Q: How does a binder grip a helical surface where small hydrophobic side chains lie among charged ones, which are costly to strip of water? That is the problem at this site on 5-carboxymethyl-2-hydroxymuconate isomerase from Gammaproteobacteria incertae sedis.

The target sequence, possibly a single domain: MPHLIVEYASDALTAEQIESLLNVVHTAAAATALFDQSHIRVRAIPVEHYLVGGERKPFLHVRCHIHAGRTPEQKGLLSETVLVAVRDEGLPVAVVTVEVVDMDRSSYAKHSH

The starting nanobody: DVQLVESGGGVVQPGGSLRLSCVASGYTSGILLIGWYRQAPGKEREKVAHIVLPDMPNYADSAKGRFTISRDESKNTVYLQMNSLRPEDTAAYYCRAYVRGEEESYWGQGTLVTVSS

Here is the predicted structure of the unmutated complex.
Amino acid sequence: MPHLIVEYASDALTAEQIESLLNVVHTAAAATALFDQSHIRVRAIPVEHYLVGGERKPFLHVRCHIHAGRTPEQKGLLSETVLVAVRDEGLPVAVVTVEVVDMDRSSYAKHSH
Amino acid sequence: DVQLVESGGGVVQPGGSLRLSCVASGYTSGILLIGWYRQAPGKEREKVAHIVLPDMPNYADSAKGRFTISRDESKNTVYLQMNSLRPEDTAAYYCRAYVRGEEESYWGQGTLVTVSS
């Protein structure tokens, strides 16, 4: 944990841009020092059908799922850092958003090798 | 007022090296991200490298293996070490920073790099 999920307008970005973006999001999350870097999980989901403000405007949204217990200041640092790192890529999207979602620690399970 | 001042540009032969500097001042909140961008004549501005503070670098493909971004916190300075320069690296190089809690980013004035034989 955490899980950082990028949802994006599939017709706006190339595979190369998405692959680069995964690294950018990972690096941004790592820079916050909130996580063990080896636990950061990033992935992207292309979205074919979307509206923004009632129009087909290209979008990109990052959902940051983290264990509950971080302060509002820590969560704000995470969302703002990811936002500026993604904005810095200059992607051809009309809107970029980032949210942080608390997960219940007691219901999260993992296994790693 | 936030100010970014670049220096270190110049003329160099192919295969040569240059070190660019960007001195940041005037910010009241912390910098979240600072990086280097370039614009060749007739082209759009493109990312070269950035640091997510305190020290997490990220590079464009064109810069990997040849350029190194680094930061000296004590001097509020970010460097771009450019090695193995090629004619296609000829551009104006700009520093850009994002400040915590501010919607707009800040740009420097640029420093010119010319790589010619």
């Amino acid at each position: 944990m955490p899980h950082l999920i990028v949802e994006y307008a599939s017709d706006a970005l190339t595979a190369e841009q998405i692959e680069s973006l995964l690294n950018v999001v990972h690096t941004a999350a790592a820079a916050t020092a909130l996580f063990d870097q080896s636990h950061i999980r990033v992935r992207a989901i292309p979205v074919e059908h979307y509206l923004v403000g009632g129009e087909r405007k290209p979008f990109l949204h990052v959902r940051c799922h983290i264990h509950a217990g971080r302060t509002p200041e820590q969560k704000g640092l995470l969302s703002e850092t990811v936002l500026v790192a993604v904005r810095d890529e200059g992607l051809p999207v009309a809107v970029v958003t980032v949210e942080v979602v608390d997960m219940d620690r007691s219901s999260y399970a993992k296994h790693s090798h | 007022d936030v100010q970014l001042v670049e220096s270190g540009g110049g003329v160099v032969q192919p295969g040569g090296s240059l070190r660019l500097s960007c001195v940041a001042s005037g910010y009241t909140s912390g910098i979240l991200l600072i990086g280097w961008y370039r614009q060749a004549p007739g082209k759009e501005r493109e990312k070269v490298a950035h640091i997510v503070l305190p020290d997490m670098p990220n590079y464009a493909d064109s810069a990997k293996g040849r350029f190194t971004i680094s930061r000296d916190e004590s001097k509020n300075t970010v460097y771009l070490q450019m090695n193995s320069l090629r004619p296609e690296d000829t551009a104006a190089y700009y520093c850009r920073a994002y400040v915590r809690g501010e919607e707009e980013s800040y740009w420097g004035q640029g420093t010119l790099v010319t790589v010619s034989s």

A: Every structure and binding effect here is a model prediction, not an experimental finding. Numbering is sequential along each chain, without an antibody scheme, and each mutant is built on the running best and compared with it.

Q: Nanobody Y98, in CDR3, lies against target V84, R87 and D88 and hydrogen-bonds to D88. What does Y98→N do?

A: It is predicted to bind far worse, with no reliable placement on the target. Asparagine can hydrogen-bond, but probably cannot replace the ring's broad surface.

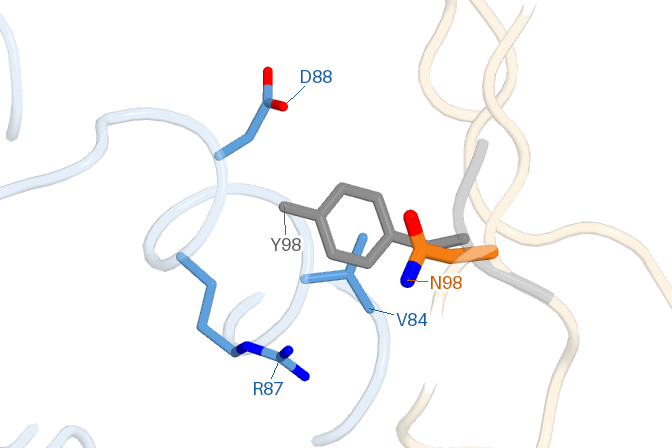
Y98→N beside target V84, R87 and D88, with the old side chain gray, the new one orange and target residues blue. Each close-up shows one of several predicted models, with close polar atoms joined by dashes; only those that persist from model to model count as bonds in the text.

Q: L32, in CDR1, rests against target E80 and V84. What about L32→R?

A: The swap is computed to be strongly unfavorable, and the docking becomes uncertain. Arginine could in principle pair with E80, but its charge likely suits V84 poorly.

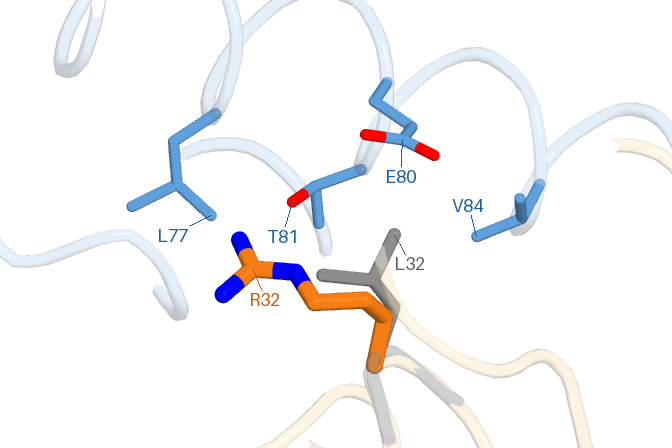
L32→R laid onto the earlier design's pose, near target E80 and V84.

Q: R96, in CDR3, forms a salt bridge with target D88 but sits near the like-charged target R87. And R96→L?

A: This mutant is predicted to bind much worse and has no dependable pose. Neutralizing D88 apparently matters more than relieving the repulsion.

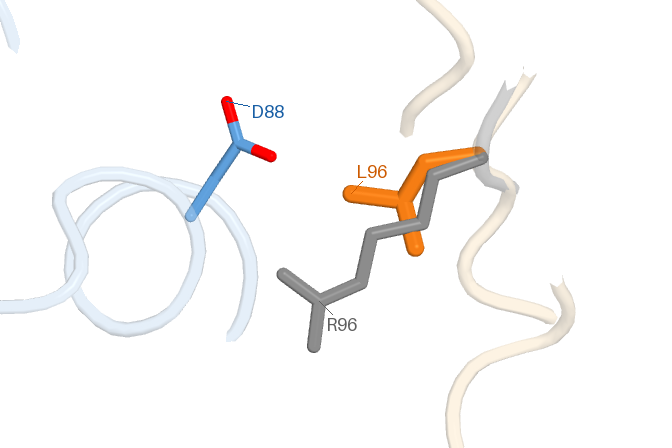
R96→L beside target D88.

Q: Back at the leucine touching target E80 and V84, how does L32→I fare?

A: Predicted binding is about the same, so the leucine stays. Isoleucine keeps both contacts and adds target T81, while nanobody V52 loses target A28. Either hydrophobic shape seems to serve.

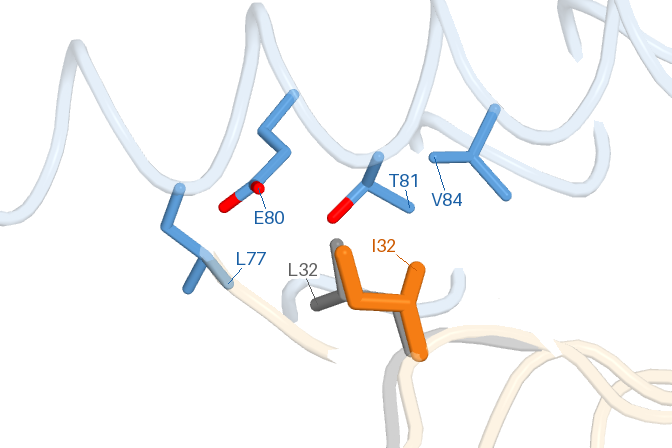
L32→I with target E80, T81 and V84.

Q: H50, in CDR2, touches and hydrogen-bonds to target D88. What follows from H50→L?

A: It is computed to be unfavorable. Leucine only grazes D88, and although nanobody K47 gains a salt bridge there, packing loosens elsewhere. The carboxylate probably misses its polar partner.

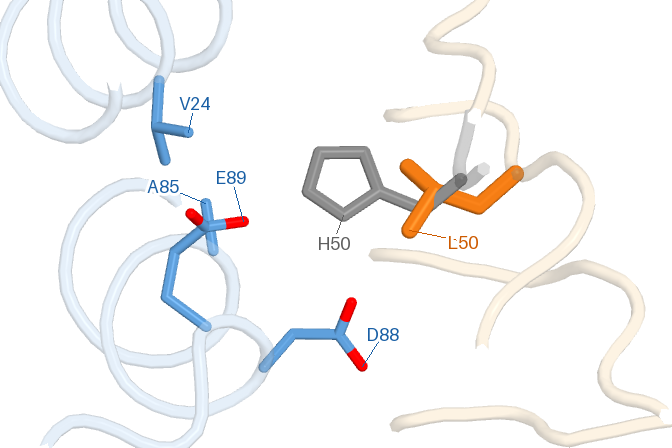
H50→L with target V24, A85, D88 and E89.

Q: R100, in CDR3, lies along target L77 and E80, making a salt bridge with E80. What of R100→N?

A: The mutant is predicted to bind far worse, with no trustworthy pose. Asparagine lacks both the reach and the charge that likely let arginine cover L77 and pair with E80.

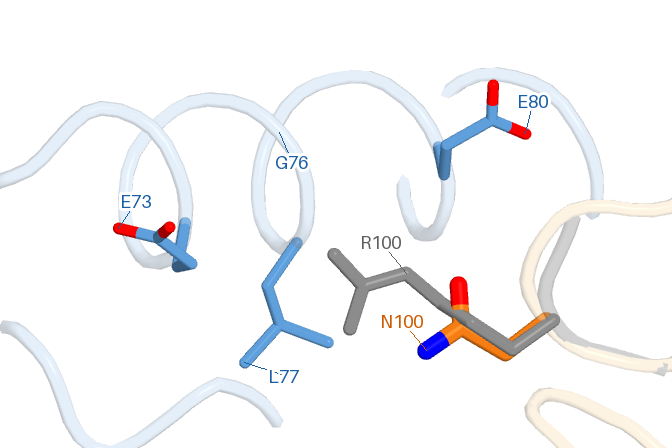
R100→N near target L77 and E80.

Q: Next door, the backbone of G101 hydrogen-bonds to target E80. How about G101→T?

A: That is computed to be highly unfavorable, leaving the binding mode unresolved. A branched side chain may crowd the loop or prevent a backbone shape that glycine allows.

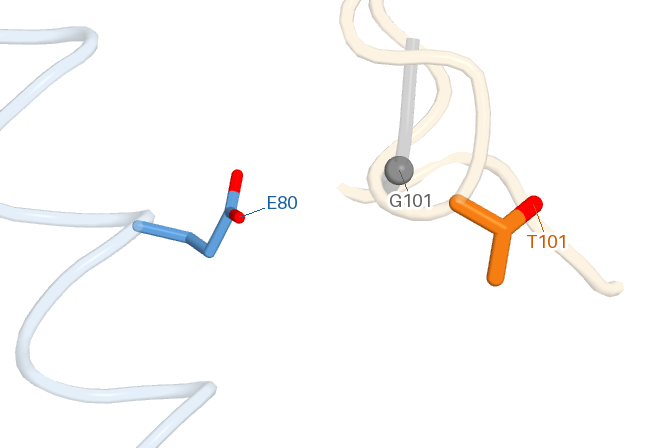
G101→T beside target E80.

Q: N58, in CDR2, just brushes target N23, V24, T27 and E89. What happens with N58→S?

A: The swap is computed to be roughly neutral and is not kept. Serine makes no persistent target contact, and nanobody K47 and V52 lose some packing. Position 58 seems to contribute little in this design.

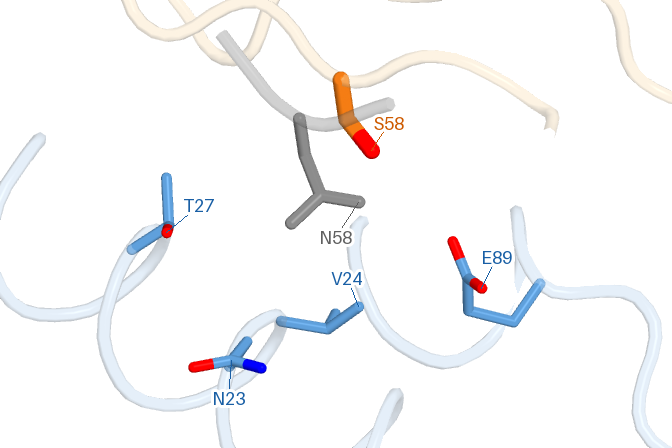
N58→S near target N23, V24, T27 and E89.

Q: L33, in CDR1, nestles against target V84, A85 and D88. What does L33→E give?

A: A mutant predicted to bind much worse, which cannot be placed with confidence. Glutamate would put a negative charge beside D88 and against nonpolar side chains, both probably costly.

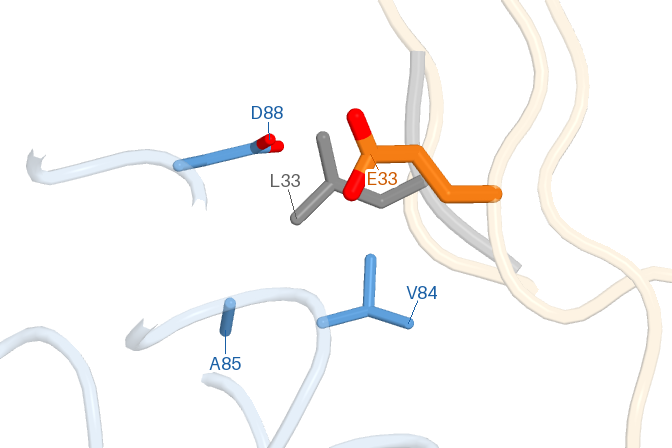
L33→E with target V84, A85 and D88.

Q: Returning to the tyrosine over target V84, R87 and D88, what about Y98→K?

A: It is computed to be very unfavorable, with no settled pose. Lysine might attract D88, but it could repel R87 and offers no flat ring.

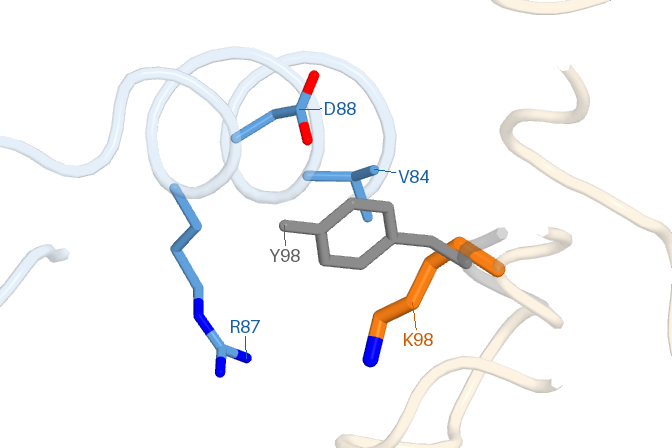
Y98→K with target V84, R87 and D88.

Q: And L33→T, at the leucine meeting target V84, A85 and D88?

A: This one is predicted to bind far worse, and its placement is unclear. Threonine is uncharged, so both swaps here suggest a need for leucine's hydrophobic bulk.

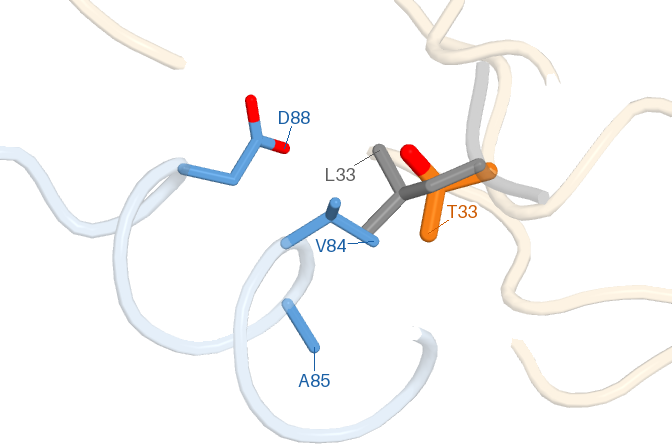
L33→T with target V84, A85 and D88.

Q: I34, in CDR1, has no lasting contact with the target. What does I34→V do?

A: It is predicted to bind better and becomes the running best. Valine makes no steady contact either, but nanobody H50 now meets target A85, and nanobody N58 touches target V24 and hydrogen-bonds to target T27. The smaller side chain may let neighboring strands settle differently.

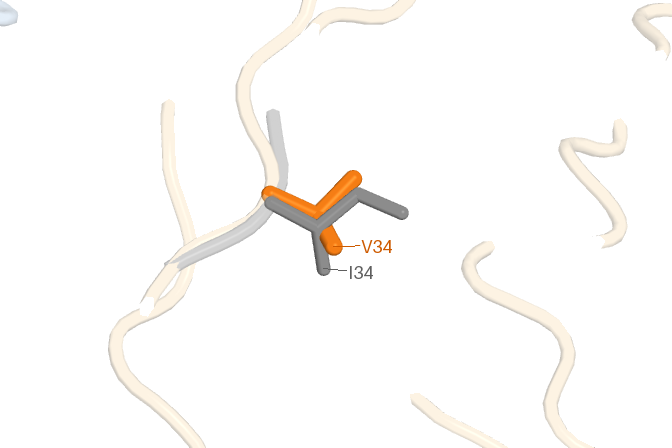
I34→V, with no target residue close enough to draw.

Q: I31, in the same loop, also lacks a steady target contact. How does I31→V fare?

A: The swap is computed to be favorable, and the running best now carries V31 and V34. No contact is gained, so the contacts do not explain the result.

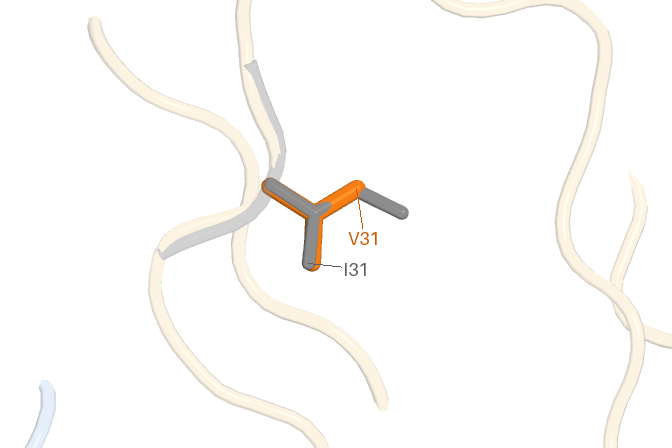
I31→V, with no target residue close enough to draw.

Q: Y98 still covers target V84, R87 and D88, and now hydrogen-bonds to both the side chain and backbone of D88. What about Y98→D?

A: The mutant is predicted to bind far worse, and no convincing pose emerges. Aspartate removes the ring and likely repels D88.

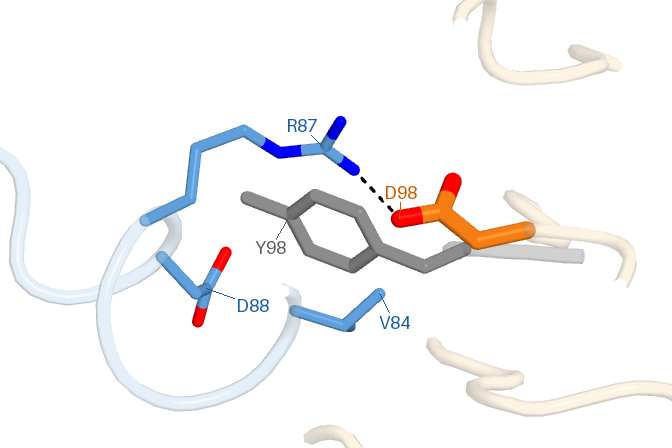
Y98→D with target V84, R87 and D88.

Q: N58 now touches target V24 and T27 and hydrogen-bonds to T27. What comes of N58→Y?

A: It is computed to be unfavorable. Tyrosine keeps V24 and hydrogen-bonds to target S20, but gives up T27. Nanobody L33, Y37 and H50 also lose contacts around target A85 and D88, so the bulkier residue may nudge the interface out of register.

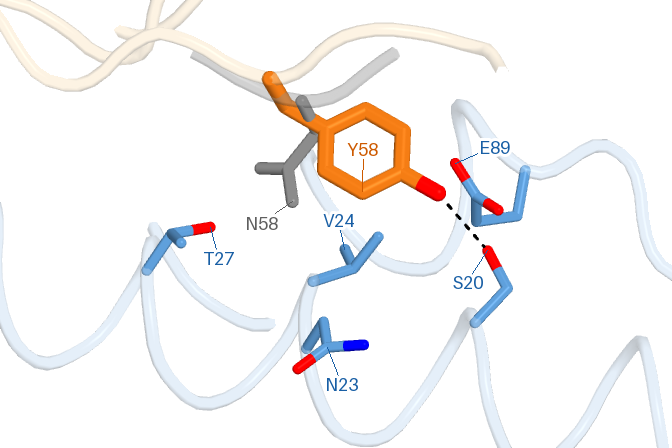
N58→Y with target S20, V24 and T27.

Q: What about Y98→W, at the tyrosine that spans target V84, R87 and D88 and hydrogen-bonds to D88?

A: It is predicted to bind better and joins the running best. Tryptophan keeps all three neighbors and a hydrogen bond to D88, though not the backbone one, and nanobody R96 no longer sits close to target R87. Given the other swaps here, a broad ring bearing a hydrogen-bond donor seems to be what counts.

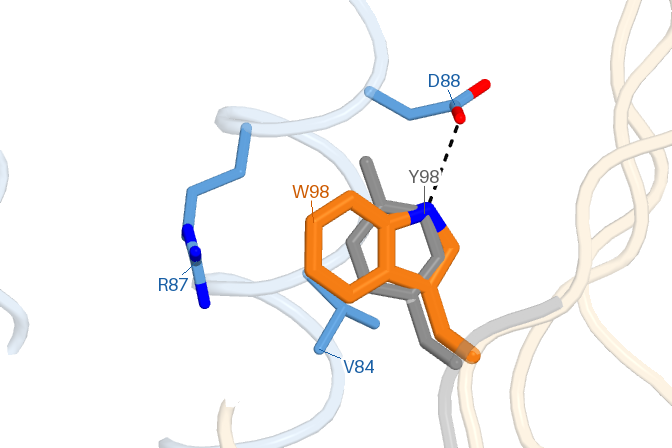
Y98→W with target V84, R87 and D88.

Q: V52, in CDR2, sits against target A28 and A31. How does V52→I do?

A: This mutant is predicted to bind worse. Isoleucine adds target T27, but nanobody H50, M56 and N58 lose packing with target D88, T27 and V24, respectively. The extra carbon may prop the surfaces apart.

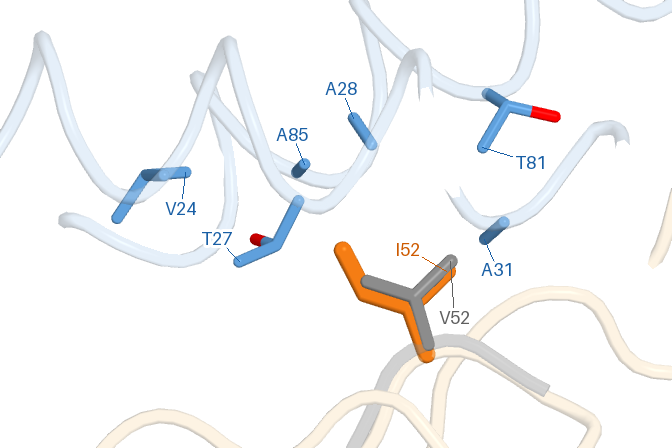
V52→I with target T27, A28 and A31.

Q: S105, in CDR3, makes no regular contact with the target. And S105→D?

A: The swap is computed to be strongly unfavorable. Aspartate makes no regular contact either, leaving the cause unclear, though added negative charge might disturb the loop or oppose this acidic site.

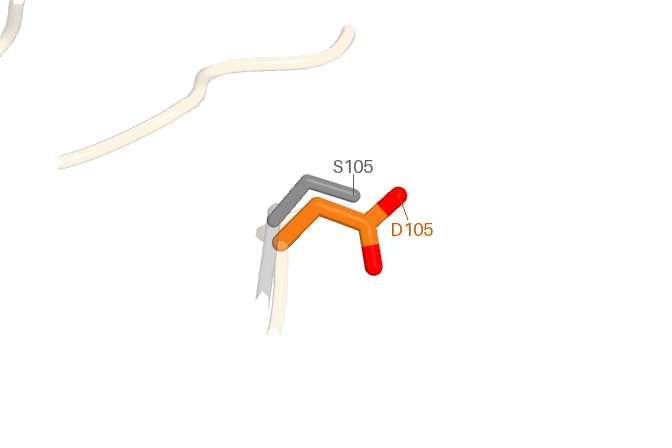
S105→D, with no target residue close enough to draw.

Q: Which design comes out best overall?

A: The one carrying I31→V, I34→V and Y98→W. It is predicted to bind far better than the start, with a confidently modelled interface.

Its sequence: DVQLVESGGGVVQPGGSLRLSCVASGYTSGVLLVGWYRQAPGKEREKVAHIVLPDMPNYADSAKGRFTISRDESKNTVYLQMNSLRPEDTAAYYCRAWVRGEEESYWGQGTLVTVSS

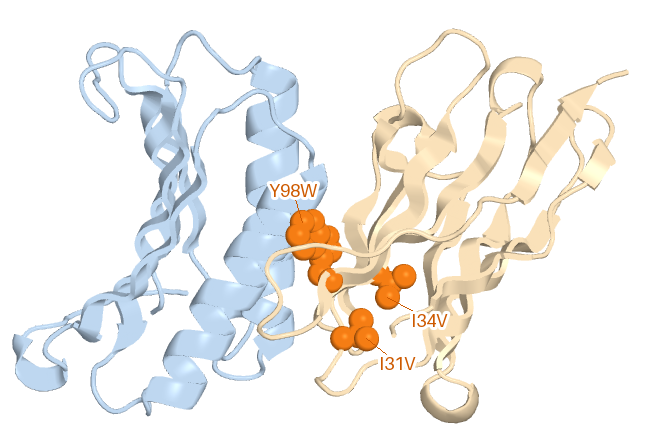
The final complex, with the target pale blue, the nanobody pale orange and side chains that differ from the start as orange spheres.

Q: So what does this target want from a binder?

A: The predictions favor surrounding target D88 with hydrogen-bond donors and positive charge, from nanobody Y37, K47, H50, R96 and W98. Position 98 does best with a large aromatic donor, while hydrophobic side chains at 32 and 33 cover target V84. Target E80 is served by nanobody R100 and the backbone of G101. Against target V24 to A31, the predictions favor modest side chains at nanobody 52 and 58, alongside M56, and away from the contact surface they prefer valine at 31 and 34.

They argue against charge at nanobody 32, polar residues at 33, losing the ring at 98, removing H50 or either of R96 and R100, threonine at 101, extra bulk at 52 or 58, and aspartate at 105.